# Shaping a helical minibinder against a DUF4258 protein

The target is a DUF4258 domain-containing protein from the Parcubacteria group: MIIFTNHALKRMRERKVSRAQVLETIKNPEIEIVEDGNIKLARRGFAGKSLEVAIENGGNKTIVITLYWL

The starting design is an 82-residue minibinder: MSEELLERARELRERAKAVMRALGGRDSEPAKELKPKVQEVIDHLADAMSYDPDDEDDVRAAAIMVSQAQKNVDAMERRLRQ

Co-folded model of the target and the binder:
Amino acid sequence: MIIFTNHALKRMRERKVSRAQVLETIKNPEIEIVEDGNIKLARRGFAGKSLEVAIENGGNKTIVITLYWL
Amino acid sequence: MSEELLERARELRERAKAVMRALGGRDSEPAKELKPKVQEVIDHLADAMSYDPDDEDDVRAAAIMVSQAQKNVDAMERRLRQ
């Protein structure tokens, strides 16, 4: 189950990132970086730009913390 | 918490600007490759500094972005020394 924080939703609006782009990045990342605290950075390209999505995995939940274009 | 994170973000942004200034007169392929990455770090830090310090979700996101910026700035400074 994927949960979006209010911050993540705000960033999606401000940066014109669709829910589909976020979900595709999480489900089919081109690069994954594991960080401390159950944090993972997932990265995937879209039309010449890379989207990075910071997520937290906890049991059956995946929380979208933030996202930005690279 | 938020004050410390904000000060760290400011410091990193100033270090990234210093890297950009050091690159500004160079035409080498390493310098041309690095400049857009430095600008990206500057922009991401400005973004993190704009977050609401009273919003726990904003603070958590900013901490991740500042942590990534720290790694990037360290790497950029190493590349300048090459």
């Amino acid at each position: 189950m994927i949960i979006f924080t209010n911050h993540a939703l705000k960033r999606m609006r401000e940066r014109k990132v669709s829910r589909a782009q976020v979900l595709e990045t999480i489900k089919n990342p081109e690069i994954e970086i594991v960080e401390d605290g159950n944090i993972k950075l997932a990265r995937r390209g879209f039309a010449g730009k890379s989207l990075e999505v910071a997520i937290e995995n906890g049991g059956n939940k995946t929380i979208v913390i933030t996202l930005y274009w690279l | 918490m938020s004050e410390e994170l904000l000060e760290r973000a400011r410091e990193l942004r100033e270090r990234a600007k210093a890297v950009m200034r050091a690159l500004g007169g160079r035409d080498s392929e390493p310098a041309k490759e690095l400049k857009p990455k430095v600008q990206e770090v500057i922009d991401h830090l400005a973004d993190a500094m704009s977050y609401d310090p009273d919003d726990e979700d904003d603070v958590r996101a900013a901490a991740i972005m500042v942590s990534q910026a720290q790694k990037n700035v360290d790497a950029m400074e190493r590349r300048l020394r090459q």

All structures and binding effects described here are computed predictions, not measurements.

The site combines a target helix bearing H7, R11 and R15 with strands that present L41, A54, I65 and Y68, bordered by the acidic E35 and E56. The binder meets it with its second and third helices and the loop between them. Each round mutates the best design so far and is judged against it.

## The loop and the binder's helices

The predicted effect of Y51N is that binding gets weaker. In the binder's loop, Y51 rests against target H7 and R11, whereas the asparagine variant cannot be placed on the target with confidence. A broad aromatic ring probably covers these side chains in a way that a small amide cannot, so Y51 stays.

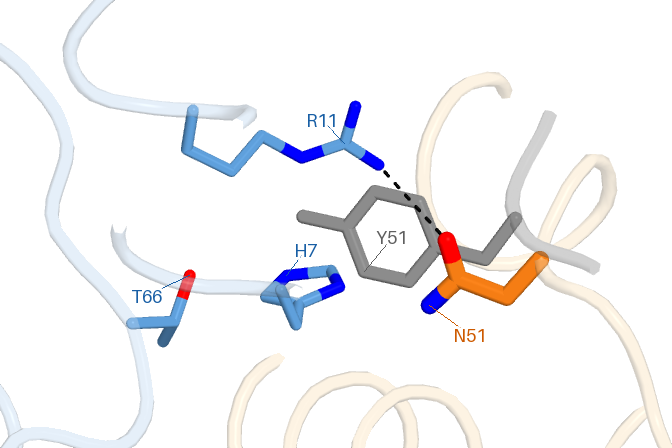
Y51N beside target H7, R11 and T66, with the old side chain gray, the new one orange and target residues blue. Here and below, any dashes link polar atoms that lie close in one sampled model; only those that persist from model to model count as bonds in the text.

A61K with M65F, applied to the third helix, yields a much looser predicted binder, with no reliable docking position. Binder A61 normally sits against target H7 and T66, and binder M65 against target Y68. Lysine may crowd a spot that suits alanine, or the rigid phenyl ring may fit less well than flexible methionine. The round cannot separate these possibilities, and both mutations are dropped.

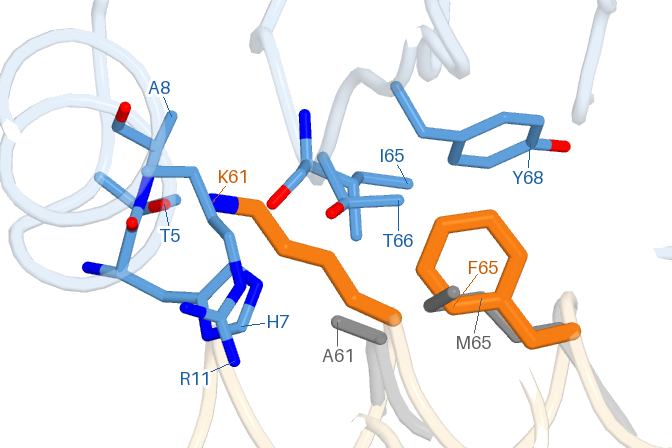
A61K and M65F laid onto the earlier design's pose, near target H7, T66 and Y68.

Once E11S is introduced, the modelled interaction persists essentially unaltered. This position in the binder's first helix makes no lasting contact with the target as either residue, which probably explains the indifference. The glutamate is retained.

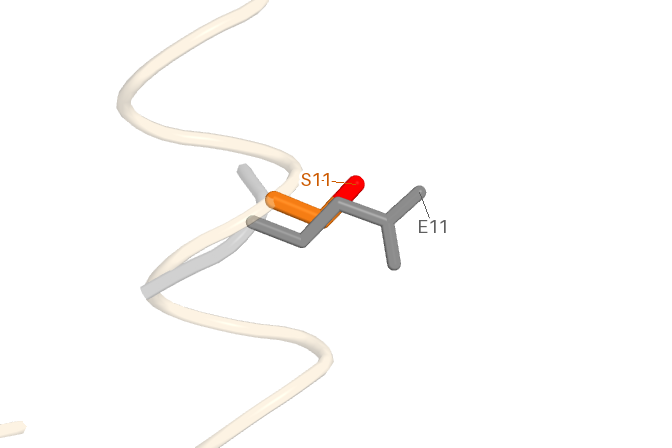
E11S, with no target residue close enough to be drawn.

## Along the target's strands

Where R60W and Q68R are made together in the third helix, predicted affinity climbs. Binder R60 forms a salt bridge with target E56 and touches target I65. Tryptophan gives up the bridge but spreads across target T5, E56, I63 and I65, a partly hydrophobic patch that plausibly suits a large ring. Binder R68 keeps the glutamine's contact with target L41 and extends to target I33, although its charge lies near that of target R43.

Nearby, binder D57 gains a hydrogen bond to the backbone of target N6, and binder I64 reaches target I39. Broader packing may explain the gain, but neither mutation can be credited alone. Both are carried forward.

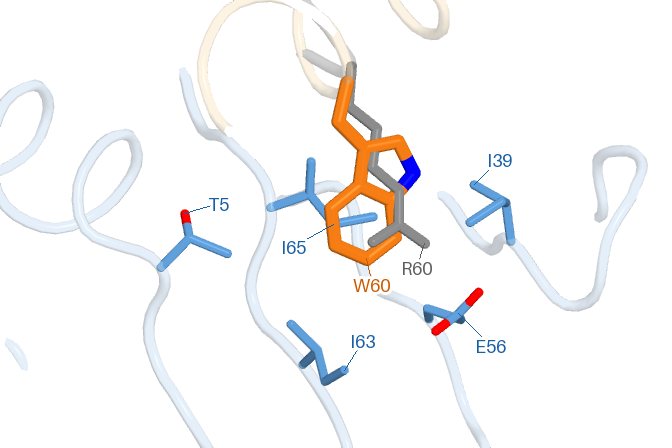
R60W among target T5, E56, I63 and I65.

The M65E variant's affinity is estimated to be far lower than that of the best design so far. Methionine in the third helix lies against target Y68, while the glutamate variant has no dependable pose. Trading a nonpolar side chain for a charge that prefers water is a likely cost, and M65 remains.

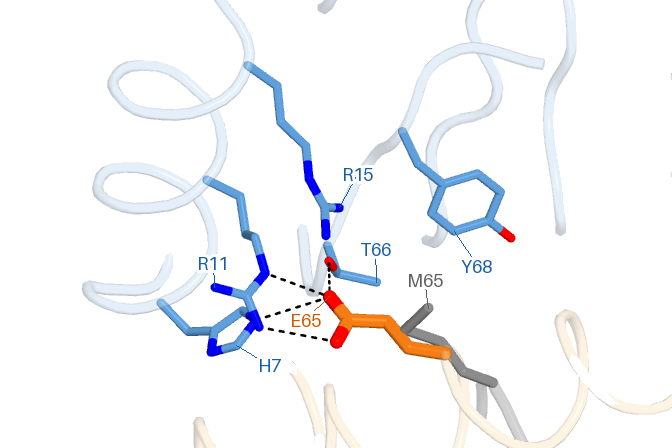
M65E near target R11, R15, T66 and Y68.

E40F has little or no effect on predicted binding. In the second helix, E40 touches target L70, and phenylalanine reaches target Y68 as well. However, binder M65 loses its own contact with that tyrosine, so the gain and loss may cancel. The mutation is not adopted.

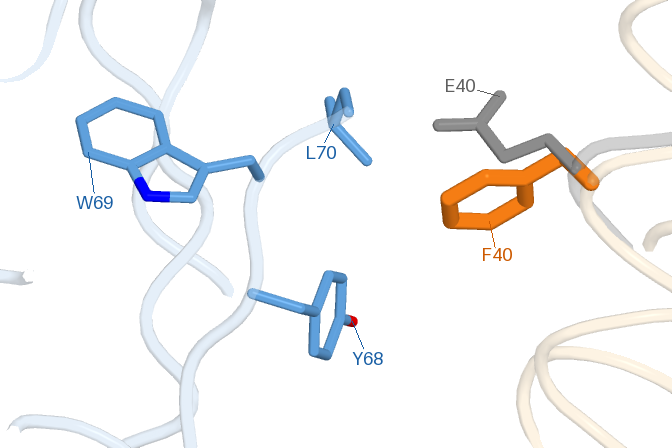
E40F beside target Y68, W69 and L70.

The predicted effect of E40R with W60E is that binding gets weaker. Binder R40 still touches target L70 and adds a hydrogen bond to its backbone. Binder E60, though, keeps only target I65 from the tryptophan's patch and puts a negative charge beside target E56. Binder D57 also loses its bond to target N6. Lost packing and repulsion at position 60 are plausible causes, though neither mutation is tested alone. Both are discarded.

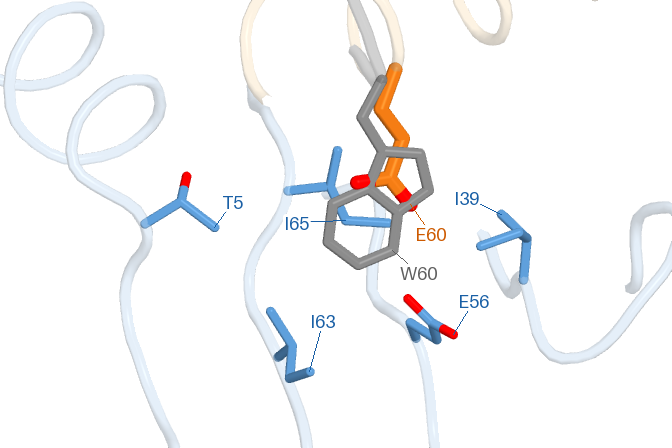
W60E among target T5, E56, I63 and I65.

## Around the target's helix and the edges of the site

D58S, applied to the third helix, yields a looser predicted binder. Aspartate hydrogen-bonds to target H7, whereas serine merely touches it. Binder Y51 also loses its packing against target H7 and R11, and binder D57 its bond to target N6, despite a new salt bridge between binder D47 and target R11. D58 seems to help organize this whole corner, and it is kept.

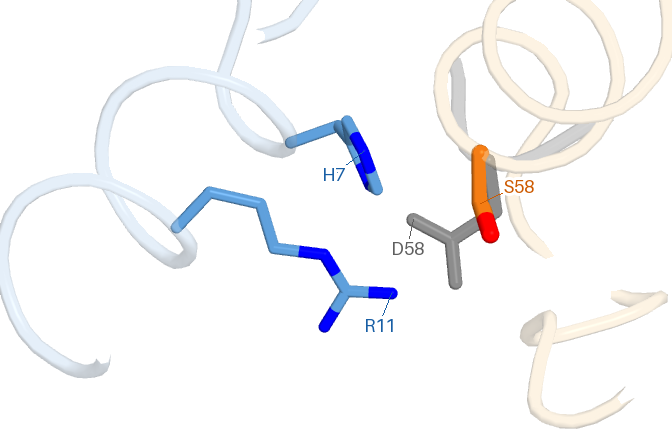
D58S next to target H7 and R11.

Once D57S and R68M are introduced, the modelled interaction weakens sharply, and no credible pose emerges. Binder D57 had touched target T5 and bonded to the backbone of target N6, while binder R68 lay across target I33 and L41. Removing the like charge near target R43 evidently does not rescue the pair. Either mutation could be responsible, and neither is retained.

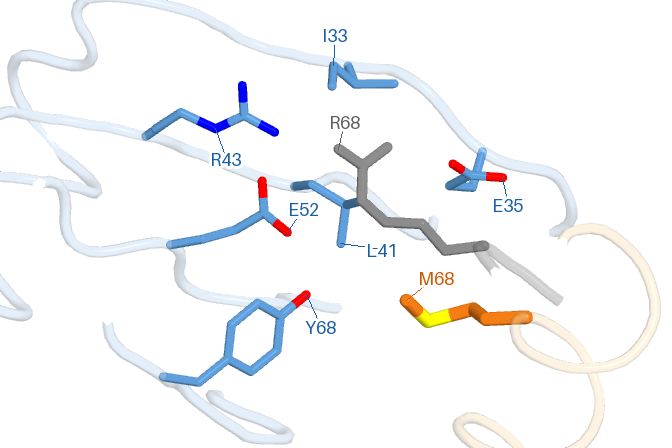
R68M near target I33, E35, L41 and R43.

Where H44V is made in the second helix, predicted affinity slips. Histidine leans on target Y68, but the short, branched valine makes no persistent contact, probably for lack of reach. A salt bridge between binder D47 and target R11 appears again without making up the loss. H44 stays.

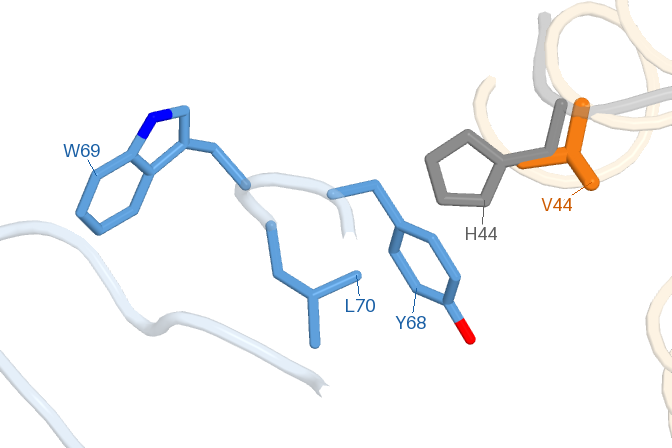
H44V facing target Y68, W69 and L70.

The D57E variant's affinity is estimated to be higher than that of the best design so far. Like aspartate, glutamate touches target T5 and bonds to the backbone of target N6, but it also reaches the backbone of target H7. Backbone NH groups at the start of a helix are natural partners for a carboxylate, and the extra methylene appears to position it better. Although binder W60 loses contact with target T5, D57E is carried forward.

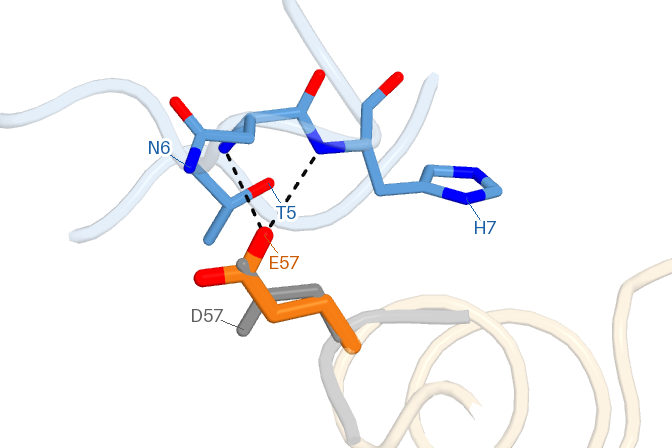
D57E beside target T5, N6 and H7.

E40N with M65E weakens predicted binding. Binder N40 exchanges packing on target L70 for a hydrogen bond to the backbone of target W69. This time binder E65 has a defined position, forming salt bridges with target R11 and R15, bonding to target T66, and lying against both T66 and Y68. Binder R68 also gains a bridge to target E52.

Meanwhile, binder H44 loses a hydrogen bond to the backbone of target W69, and binder Y51 loses one to target R15. The new charge pairs may not repay these losses and the cost of removing water from a glutamate. The pair is set aside.

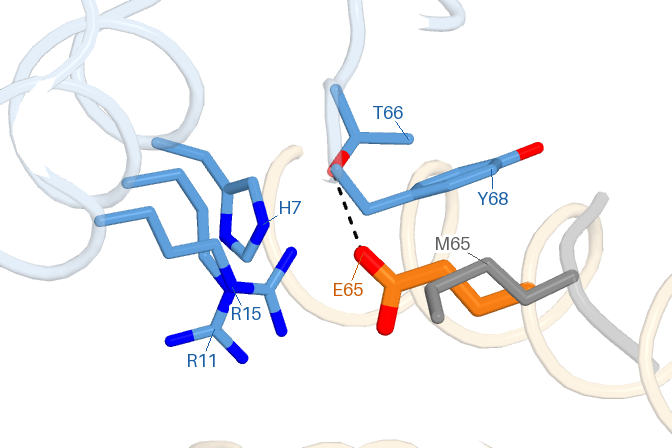
M65E among target R11, R15, T66 and Y68.

The expected effect of E14D is that binding gets neither stronger nor weaker. Neither acid at this first-helix position holds a contact with the target, so shortening it has little to alter. E14 is left in place.

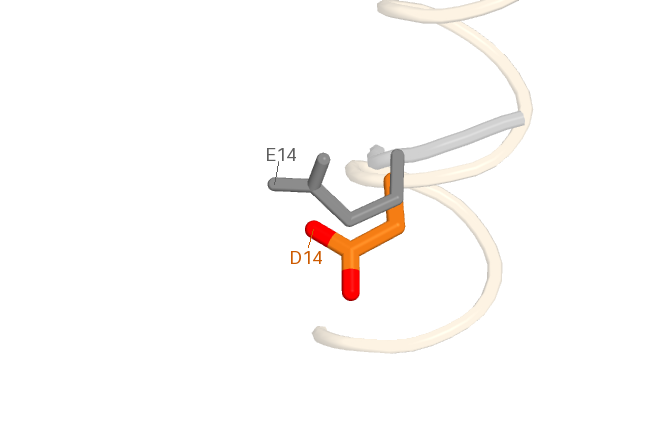
E14D, with no target residue near enough to appear.

## Packing against the strands and the target's C-terminus

H44L, applied to the second helix, yields a looser predicted binder. Leucine preserves the packing on target Y68 but cannot make histidine's hydrogen bond to the backbone of target W69. Farther off, binder I64 loses target A54, and binder R68 switches its salt bridge from target E35 to E52. Together with the valine result, this suggests that position 44 benefits from both reach and polarity. Histidine is kept.

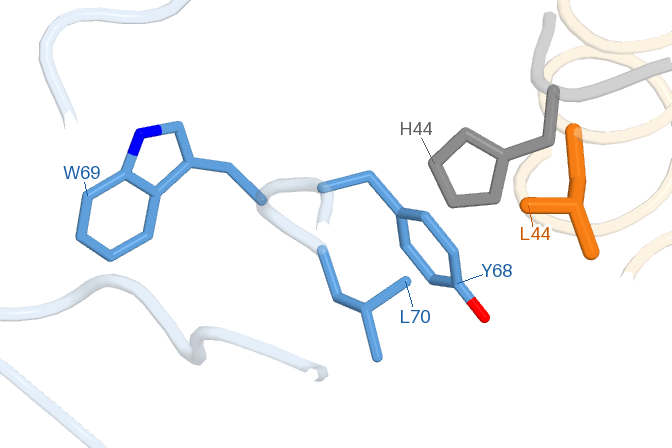
H44L alongside target Y68, W69 and L70.

Once I64L is introduced in the third helix, the modelled interaction weakens greatly. Isoleucine fits against target I39, A54 and I65. Leucine, branching one carbon farther out, misses A54, and binder Y51 loses its packing on target R11. These modest changes do not fully explain so large a drop, but they suggest that shape matters here beyond hydrophobicity. I64 remains.

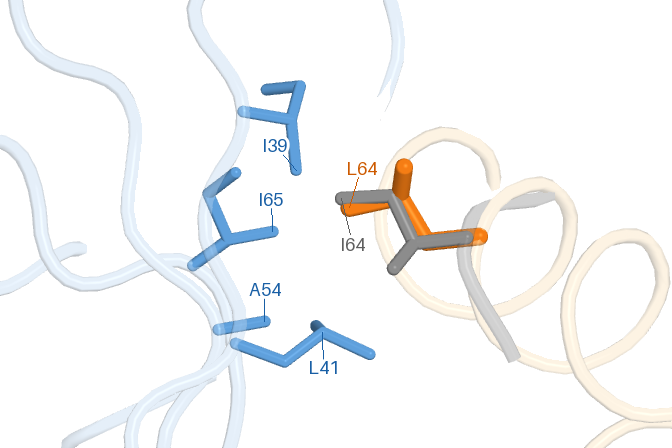
I64L against target I39, L41, A54 and I65.

Where E57K and R68A are made, predicted affinity falls steeply, and the complex can no longer be modelled with confidence. Lysine cannot accept the backbone hydrogen bonds that binder E57 receives from target N6 and H7. Alanine lacks the length with which binder R68 covers target I33 and L41 and the charge with which it pairs with target E35. Either loss could matter, and both mutations are rejected.

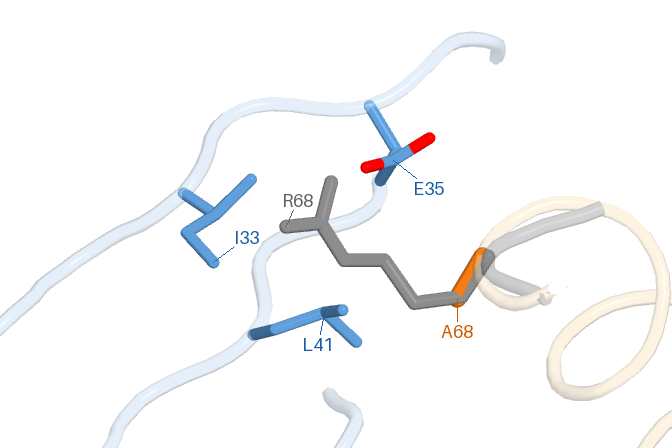
R68A laid onto the earlier design's pose, near target I33, E35 and L41.

The affinity of the variant with E40N alone is estimated to be higher than that of the best design so far. Both side chains simply rest on target L70, so the contacts do not explain the gain. Shedding a negative charge near the target's C-terminus might help. The mutation is kept, and the result points to M65E as the liability in their earlier pairing.

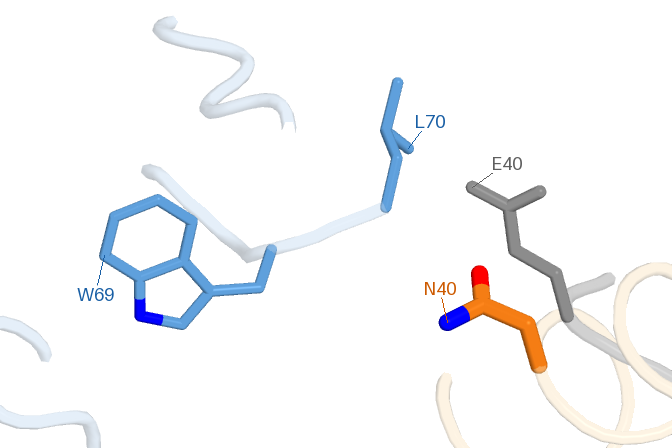
E40N next to target W69 and L70.

## What the target asks of a binder

The overall best design carries E40N, D57E, R60W and Q68R: MSEELLERARELRERAKAVMRALGGRDSEPAKELKPKVQNVIDHLADAMSYDPDDEEDVWAAAIMVSRAQKNVDAMERRLRQ

It is predicted to bind far better than the starting design, with a confidently modelled interface.

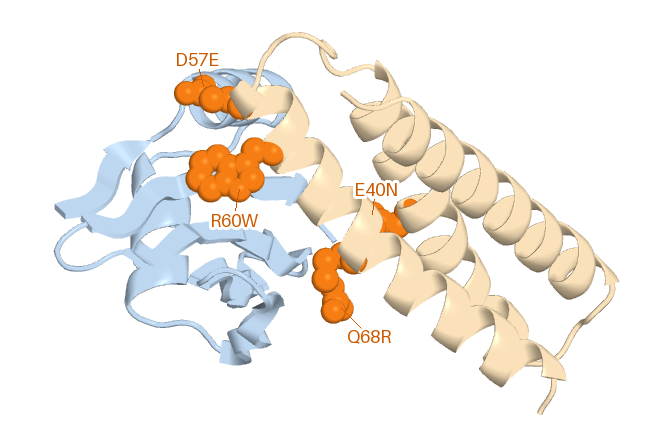
The whole final complex, with the target pale blue, the binder pale orange and the side chains that differ from the start as orange spheres.

Around the target's helix, the predictions favor acidic groups and an aromatic cover. Binder E57 reaches the backbone of target N6 and H7, binder D58 bonds to target H7, and binder Y51 lies over target H7 and R11. Binder D47 pairs with target R15 in both the starting and final designs, though it is never itself varied.

Across the strands, they favor well-shaped nonpolar packing: isoleucine at binder position 64 and methionine at 65. The best design also has small A61, broad W60 over target I63 and I65, and long R68, which joins binder K71 in pairing with target E35. The evidence for positions 60, 61 and 68 comes only from paired mutations. Near the target's C-terminus, the predictions prefer histidine at binder position 44 and neutral asparagine at 40.

They argue against shrinking binder Y51 or D58, replacing H44 with an aliphatic residue, swapping I64 for leucine, or putting glutamate at 65, even when it forms salt bridges. An acid beside target E56 is also suspect, while the changes tried on the binder's first helix offer no predicted benefit.